Engineer: Which surface of this bacterial acetyltransferase does the antibody Fv cover?

The target is MSNSGGAPGRFEVLGENGFVVSDDAARIDMEVVHGYLTQSYWSAGISRAMVERACRHSLVLGVYSAEGAQVGFARVVTDRATFAYLCDVFVLESHRGKGLSKWLMEVLLAHPDLQGLRRFSLVTKDAHGLYAQYGFTPLKNPGGYMERHDPDVYRRT

The starting design is VH: EVKLQESGAELVKPGASVKLSCKASGYDFTITSVDWVKQRPGQGLEWIGNIYPSKEFANYNEKFKNKATLTVDTSSSTAYMQLSSLTSDDSAVYYCARDLEIDGKIIIFGGTFWGQGTSVTVSS VL: DIVMTQSQKFMSTSVGDRVSITCKASQNIGSILSWYQQKPGKSPKPLIYWASKRATGVPDRFTGSRSGTDFTLTISNVQSEDLADYFCEQKSPNLTTFGAGTKLELK

Computed backbone of the complex, before any changes:
């Protein structure tokens, strides 16, 4: 095994009560992740194949209980050099209220590939207070942002 | 087992530079930052900065940004700190350090694993 | 900037005593605080992480606790090998700060 770095799936962090965050993409439980995302308001109807493809091209973090079950997830679209976009963050309802979302943000922001980015952005419906704790602010110049939006993309099959 | 092996003691003249090394083994060198800390005799500890090896991205304590330069060589799993324009105030023990591991997993911001330290003595 | 204050620079004790060393954070840092033991000429050894968890191999006579921004390292049944400097640490992504240390001395 080379000591030069770049080894896959090696950023693993221990939390309280035996919870673990891991960036090992092979450990992601697609039943949990697809099952949650396809029911979410922002990805309703997304296919399993599309979630799998998205994960392959992203930095993904899983949150795991002491028993090994996946209970949370985050996905970062990034070139790991200049830009990142945080999306698809969730903690399963059965495990909310345990501080896992805050902890996941702390772990994510310590990830070696997310250091030194010119821009790290996200969109949130109602979690502004959480992300503000970690230095995210409203856009300084929102009028400069443009999008092509297809709200029905996952419904066209 | 995690190891941080620091270079040997240095005796240097005022005005010169010195480059200290910290060789890591027993873990993936790119997975977490390497920190550098200064301790003068009989005094407390001062954080100099850290460096994330995979992108060679460094953060510096403002006090040391014009004194220390942090670099890495990922092929040898070695972190370096160069101290420039040495004065007697730079005489100290310098530690490299990283995040603590418990059960083979990192404790983010929760603890520190220390190298053995390198003594630097600046004298004419 | 988070300042870690250890107001007691020296503490005198006897073998078998119970001592408490304090560290105060200038703002709320949760439980993200660690304690270290350092003997002369040696590197620091981790004792406590997350304010109250013992690091691997640390005897159970060392305990840590938190009350708000006040953190306490307690050594019960002090042994002669426990005579050392003790300091706290707070880490963040781009700044780490230390308490000034408390030297535990034999009476």
């Amino acid at each position: 095994m080379s000591n030069s770095g770049g080894a896959p799936g090696r950023f693993e962090v221990l939390g309280e009560n035996g919870f673990v965050v891991s960036d090992d993409a092979a450990r992601i439980d697609m039943e949990v992740v697809h099952g949650y995302l396809t029911q979410s308001y922002w990805s309703a109807g997304i296919s399993r194949a599309m979630v799998e493809r998205a994960c392959r091209h992203s930095l993904v973090l899983g949150v795991y209980s002491a028993e090994g079950a996946q209970v949370g997830f985050a996905r970062v679209v990034t070139d790991r050099a200049t830009f990142a976009y945080l999306c698809d963050v969730f903690v399963l309802e059965s495990h909310r209220g345990k501080g896992l979302s805050k902890w996941l943000m702390e772990v994510l922001l310590a990830h070696p590939d997310l250091q030194g980015l010119r821009r790290f952005s996200l969109v949130t419906k109602d979690a502004h207070g959480l992300y503000a704790q970690y230095g995210f602010t409203p856009l300084k110049n929102p009028g400069g942002y443009m999008e092509r939006h297809d709200p029905d993309v996952y419904r066209r099959t | 087992e995690v190891k941080l092996q620091e270079s040997g003691a240095e005796l240097v003249k005022p005005g010169a530079s010195v480059k200290l090394s910290c060789k890591a083994s027993g873990y993936d060198f790119t997975i977490t930052s390497v920190d550098w800390v200064k301790q003068r005799p009989g005094q407390g500890l001062e954080w100099i900065g850290n460096i994330y090896p995979s992108k060679e991205f460094a953060n510096y304590n403002e006090k040391f940004k014009n004194k220390a330069t942090l670099t890495v060589d990922t092929s040898s799993s070695t972190a370096y700190m160069q101290l420039s324009s040495l004065t007697s105030d730079d005489s100290a023990v310098y530690y490299c350090a990283r995040d603590l591991e418990i059960d083979g997993k990192i404790i983010i911001f929760g603890g520190t694993f220390w190298g053995q330290g390198t003594s630097v003595t600046v004298s004419s | 900037d988070i300042v870690m204050t250890q107001s007691q620079k020296f503490m005198s004790t006897s073998v078998g005593d119970r001592v408490s060393i304090t560290c105060k954070a200038s703002q709320n840092i949760g439980s993200i605080l660690s304690w270290y033991q350092q003997k002369p000429g040696k590197s620091p050894k981790p004792l406590i992480y997350w304010a109250s968890k013992r690091a691997t191999g640390v005897p159970d006579r060392f305990t840590g606790s938190r009350s708000g921004t006040d953190f306490t390292l307690t050594i019960s049944n002090v042994q002669s090998e426990d005579l050392a400097d003790y300091f706290c640490e707070q880490k963040s992504p781009n700044l780490t700060t230390f308490g000034a240390g408390t030297k535990l001395e034999l009476k």

Analyst: It covers a strand from Glu12 to Glu16, a helix around Ala110, and nearby loops, including Pro112 to Gly116. Antibody residues carry H: or L: for the heavy or light chain, target residues have no prefix, and numbering is sequential along each chain. All structures and binding effects here are computed and would need confirming by experiment.

Engineer: What does H:Thr30Leu/H:Tyr52Asn/L:Trp50Ile do to the starting design?

Analyst: It is predicted to impair binding greatly. L:Trp50 lies across Leu14, Gly15 and Glu16, whereas isoleucine reaches only Leu14. H:Asn52 trades tyrosine's contact with Gln115 for a hydrogen bond to the Pro112 backbone, and H:Leu30 loses a faint touch on Pro112. The antibody also shifts position, so the cause is hard to assign.

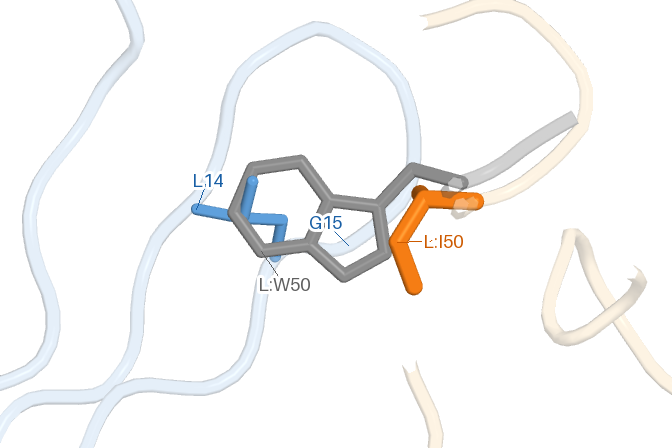
L:Trp50Ile near Leu14 and Gly15, with the old binder overlaid on the new pose, the old side chain gray, the new orange and target residues blue. Dashes in these pictures mark polar contacts in a single prediction; the discussion ignores those that don't recur across predictions.

Engineer: How about H:Asp28Ser/H:Tyr52Lys?

Analyst: This variant is expected to be a much weaker binder. H:Asp28 only grazes Arg10, so removing the H:Tyr52 ring from Gln115 may matter more, but no reliable pose emerges to show new contacts.

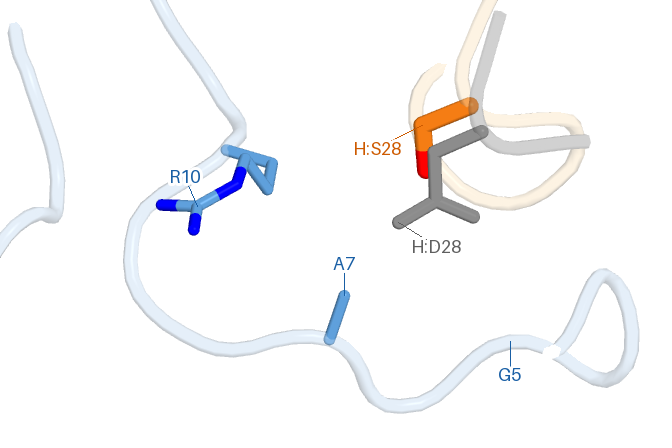
H:Asp28Ser overlaid on the earlier pose, near Gly5, Ala7 and Arg10.

Engineer: And H:Ile107Arg/H:Ile108Val/L:Trp50Thr?

Analyst: The predicted effect is negative. H:Arg107 hydrogen-bonds to the Leu14 backbone instead of packing against that residue, while H:Val108 keeps the contacts with Val13 and Ala110. L:Thr50 merely brushes Glu16. Reduced nonpolar cover over the strand is a plausible cause.

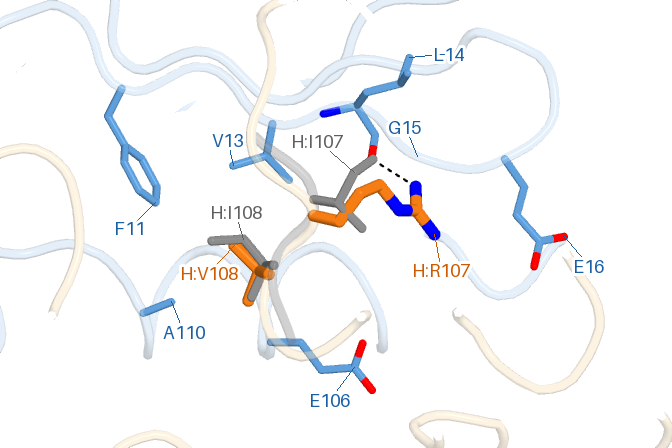
H:Ile108Val and H:Ile107Arg among Val13, Leu14, Gly15 and Ala110.

Engineer: What happens with H:Phe29His/H:Ser54Ile/H:Lys55His?

Analyst: It is predicted to be very damaging. In the working design, H:Phe29 has no lasting target contact and H:Ser54 skims Pro112 and Asp113, but H:Lys55 hydrogen-bonds to the backbones of Arg80 and Gln115. The variant cannot be placed with confidence, leaving the cause unresolved.

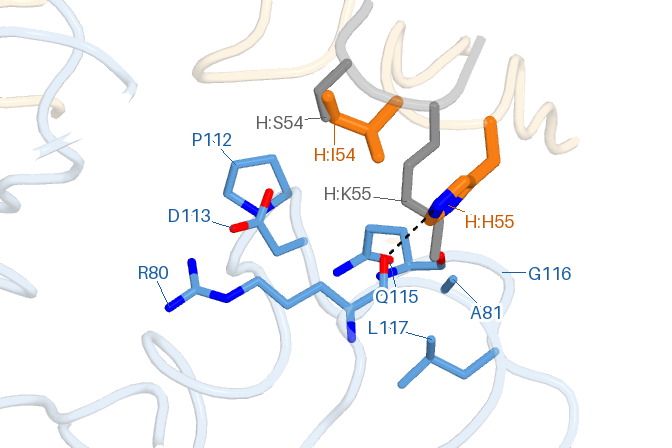
H:Lys55His and H:Ser54Ile near Arg80, Pro112, Asp113 and Gln115.

Engineer: What about H:Asp28Tyr/H:Tyr52Leu/H:Ile108Ala?

Analyst: A far weaker binder is expected. The pose moves, with H:Tyr28 meeting Gly9 and H:Leu52 touching Pro112 as well as Gln115. Where H:Ile108 rests on Val13 and Ala110, alanine hardly reaches Val13, probably leaving that hydrophobic patch underfilled.

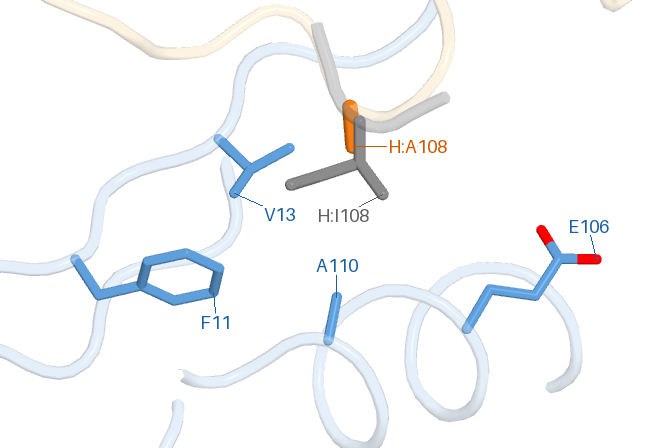
H:Ile108Ala beside Phe11, Val13, Glu106 and Ala110.

Engineer: How does H:Thr30Arg/H:Tyr52Ile/H:Ile107Val fare?

Analyst: It is predicted to impair binding. H:Arg30 stays peripheral and H:Ile52 adds Pro112 to the Gln115 contact, but the shorter H:Val107 lets go of Leu14. Elsewhere, H:Ile31 loses Arg10 and Phe11, and H:Lys55 loses Asp113, suggesting a generally looser fit.

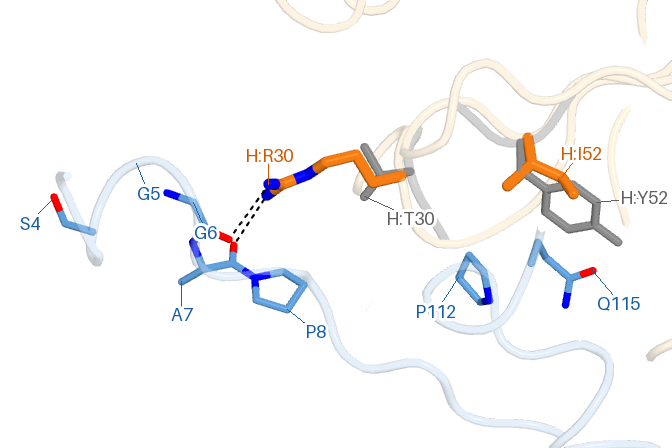
H:Tyr52Ile and H:Thr30Arg with Gly5, Pro112 and Gln115.

Engineer: And H:Phe57Asn/H:Ile102Phe/H:Lys105Leu?

Analyst: Here the predicted effect is strongly negative. The edits replace a ring lying against Gln115 and Gly116, an isoleucine on Leu14, and a lysine stretched along Glu12, Leu14 and Val20. Without a dependable pose, what the replacements do is unknown.

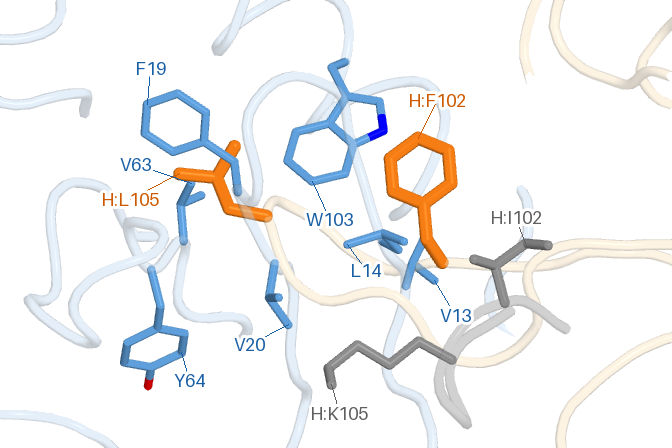
H:Lys105Leu and H:Ile102Phe overlaid on the earlier pose, near Val13, Leu14 and Val20.

Engineer: What comes of H:Ser54Arg/H:Ile108Leu?

Analyst: It is predicted to improve binding greatly. Where serine only skims the loop, H:Arg54 lies against Pro112 and Asp113, its positive charge forming a salt bridge with the aspartate. H:Leu108 keeps Ala110 and reaches Val107 on the helix. H:Asp28 and H:Lys55 also gain hydrogen bonds to the backbones of Gly9 and Ala81, respectively. Charge pairing and nonpolar fit may both contribute, and both edits enter the working design.

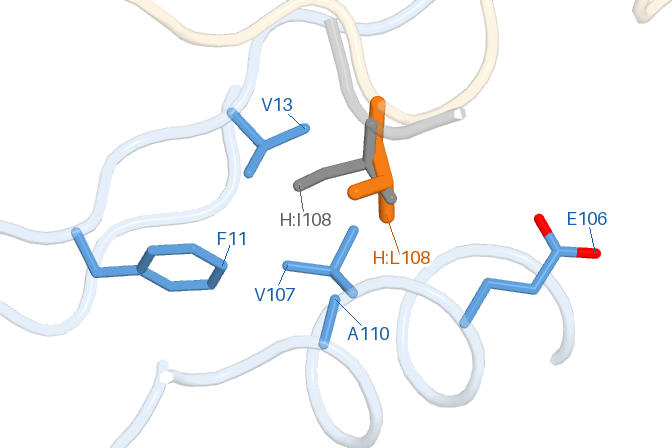
H:Ile108Leu among Phe11, Val13, Val107 and Ala110.

Engineer: From there, what does H:Gly26Ala/H:Tyr52Arg do?

Analyst: It is predicted to be highly damaging. Neither glycine nor alanine at H:26 engages the target. H:Arg52 keeps the Gln115 contact and adds a hydrogen bond, but H:Phe57 loses Gln115 and H:Lys55 swaps its Ala81 backbone bond for one to Asp113. Arginine may unsettle its neighbours, or the loop may need glycine's flexibility.

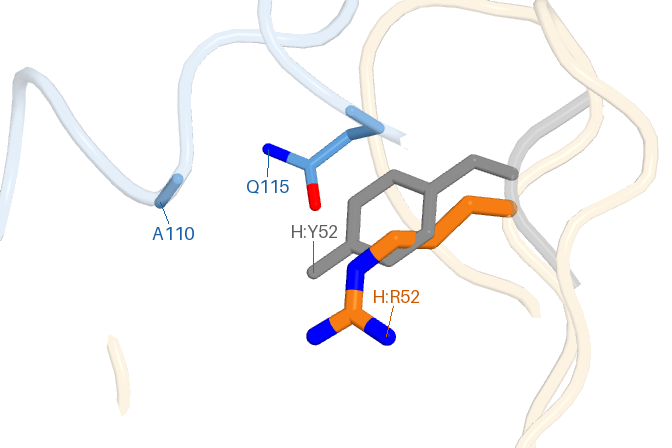
H:Tyr52Arg beside Ala110 and Gln115.

Engineer: How about H:Gly26Asn/H:Ile31Val/H:Arg54Ser?

Analyst: That is expected to be a much weaker binder. H:Val31 holds Arg10 but loses Phe11, and H:Ser54 offers Asp113 only a hydrogen bond in place of the salt bridge and packing. Both losses could matter, as could H:Asn26, although it stays off the target.

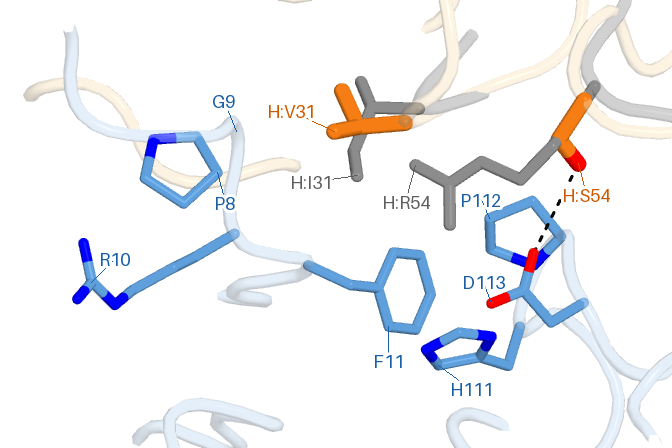
H:Ile31Val and H:Arg54Ser near Arg10, Phe11, Pro112 and Asp113.

Engineer: And H:Tyr52Thr/H:Arg54Asp/H:Leu108Tyr?

Analyst: These edits are predicted to impair binding severely. The pose is uncertain, so I can only infer from the old contacts: threonine offers Gln115 less surface, aspartate may repel Asp113, and tyrosine may crowd Val107 and Ala110.

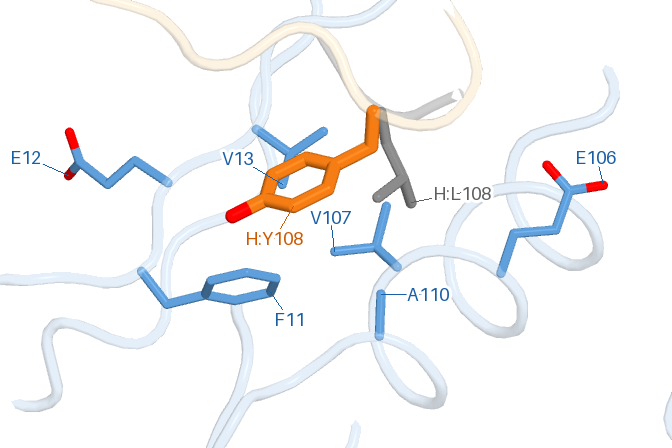
H:Leu108Tyr overlaid on the earlier pose, beside Val13, Val107 and Ala110.

Engineer: What about H:Phe57Tyr/L:Ile32His/L:Pro93Leu?

Analyst: The combination is predicted to be advantageous. H:Tyr57 preserves the ring's contacts with Gln115 and Gly116. Both light-chain positions newly reach the helix: L:His32 grazes Glu106, and L:Leu93 settles against Leu109 and Ala110. H:Phe109 also meets Glu106. Broader cover of the helix is a likely reason, though no edit is isolated. All three join the working design.

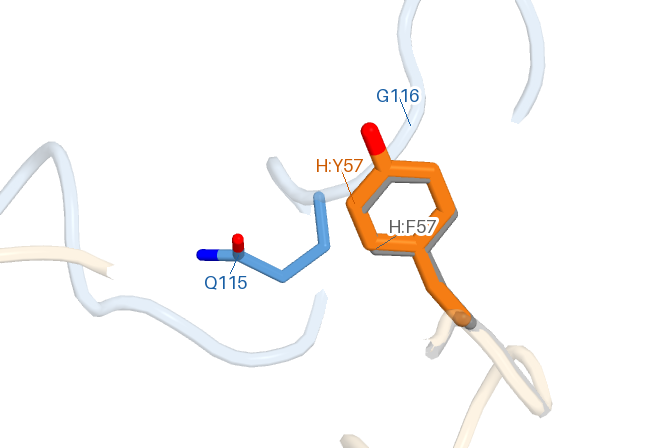
H:Phe57Tyr against Gln115 and Gly116.

Engineer: What happens with H:Gly26His/H:Thr30Lys/H:Gly104Ser?

Analyst: The predicted effect is sharply negative. H:His26 remains off the target, H:Lys30 brushes Pro112 as threonine does, and H:Ser104 loses a faint touch on Glu12. H:Lys55 leaves Asp113, while L:Ser31 gains a hydrogen bond to Glu16. These small changes hardly explain the outcome; replacing glycines may strain the loops.

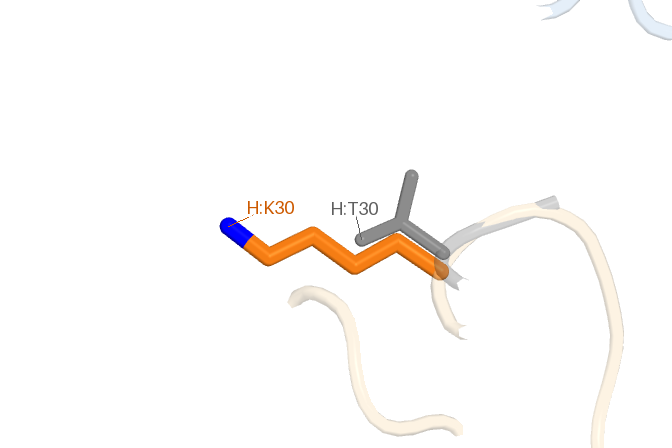
H:Thr30Lys, with no target residue near enough to draw.

Engineer: How does H:Lys55Asn/H:Ile102Lys fare?

Analyst: It is predicted to be tolerated, with binding about unchanged. H:Asn55 retains only the hydrogen bond to the Gln115 backbone, and H:Lys102 rests on Leu14 as isoleucine does, presumably through its hydrocarbon stem. H:Ile106 gains Val13, while H:Asp28 and H:Ile107 lose packing against Gly9 and Leu14, respectively. Neither edit is carried forward.

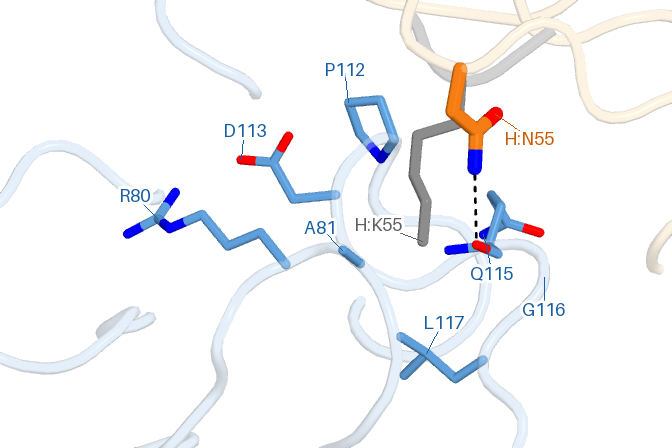
H:Lys55Asn near Arg80, Ala81, Asp113 and Gln115.

Engineer: Which design comes out best overall?

Analyst: The one carrying H:Ser54Arg/H:Phe57Tyr/H:Ile108Leu/L:Ile32His/L:Pro93Leu. It is expected to be a much stronger binder than the start, and its interface is modelled with confidence.

Its sequence is VH: EVKLQESGAELVKPGASVKLSCKASGYDFTITSVDWVKQRPGQGLEWIGNIYPRKEYANYNEKFKNKATLTVDTSSSTAYMQLSSLTSDDSAVYYCARDLEIDGKIILFGGTFWGQGTSVTVSS VL: DIVMTQSQKFMSTSVGDRVSITCKASQNIGSHLSWYQQKPGKSPKPLIYWASKRATGVPDRFTGSRSGTDFTLTISNVQSEDLADYFCEQKSLNLTTFGAGTKLELK

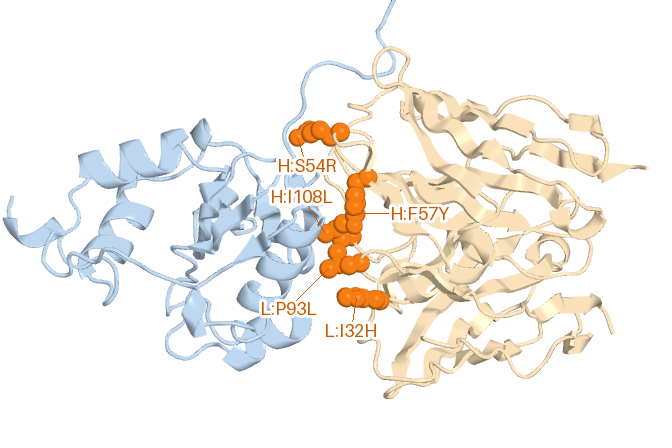
The whole final complex, with the target pale blue, the binder pale orange and side chains that differ from the start as orange spheres.

Engineer: So what does this target want from a binder?

Analyst: Along the strand, the predictions favor H:Ile106 pairing backbone to backbone with Glu12 and Leu14, surrounded by substantial nonpolar side chains at H:Ile31, H:Ile107 and L:Trp50. Against the helix they favor leucines at H:108 and L:93. At the adjoining loop they favor a long positive side chain at H:54 facing Asp113, aromatic rings at H:52 and H:57 around Gln115, and a hydrogen-bond donor such as lysine or asparagine at H:55.

They disfavor variants that replace H:Tyr52 or H:Gly26, shrink L:Trp50, remove the positive charge at H:54, or put alanine or tyrosine at H:108. Because every variant combines edits, each single-position preference remains an inference.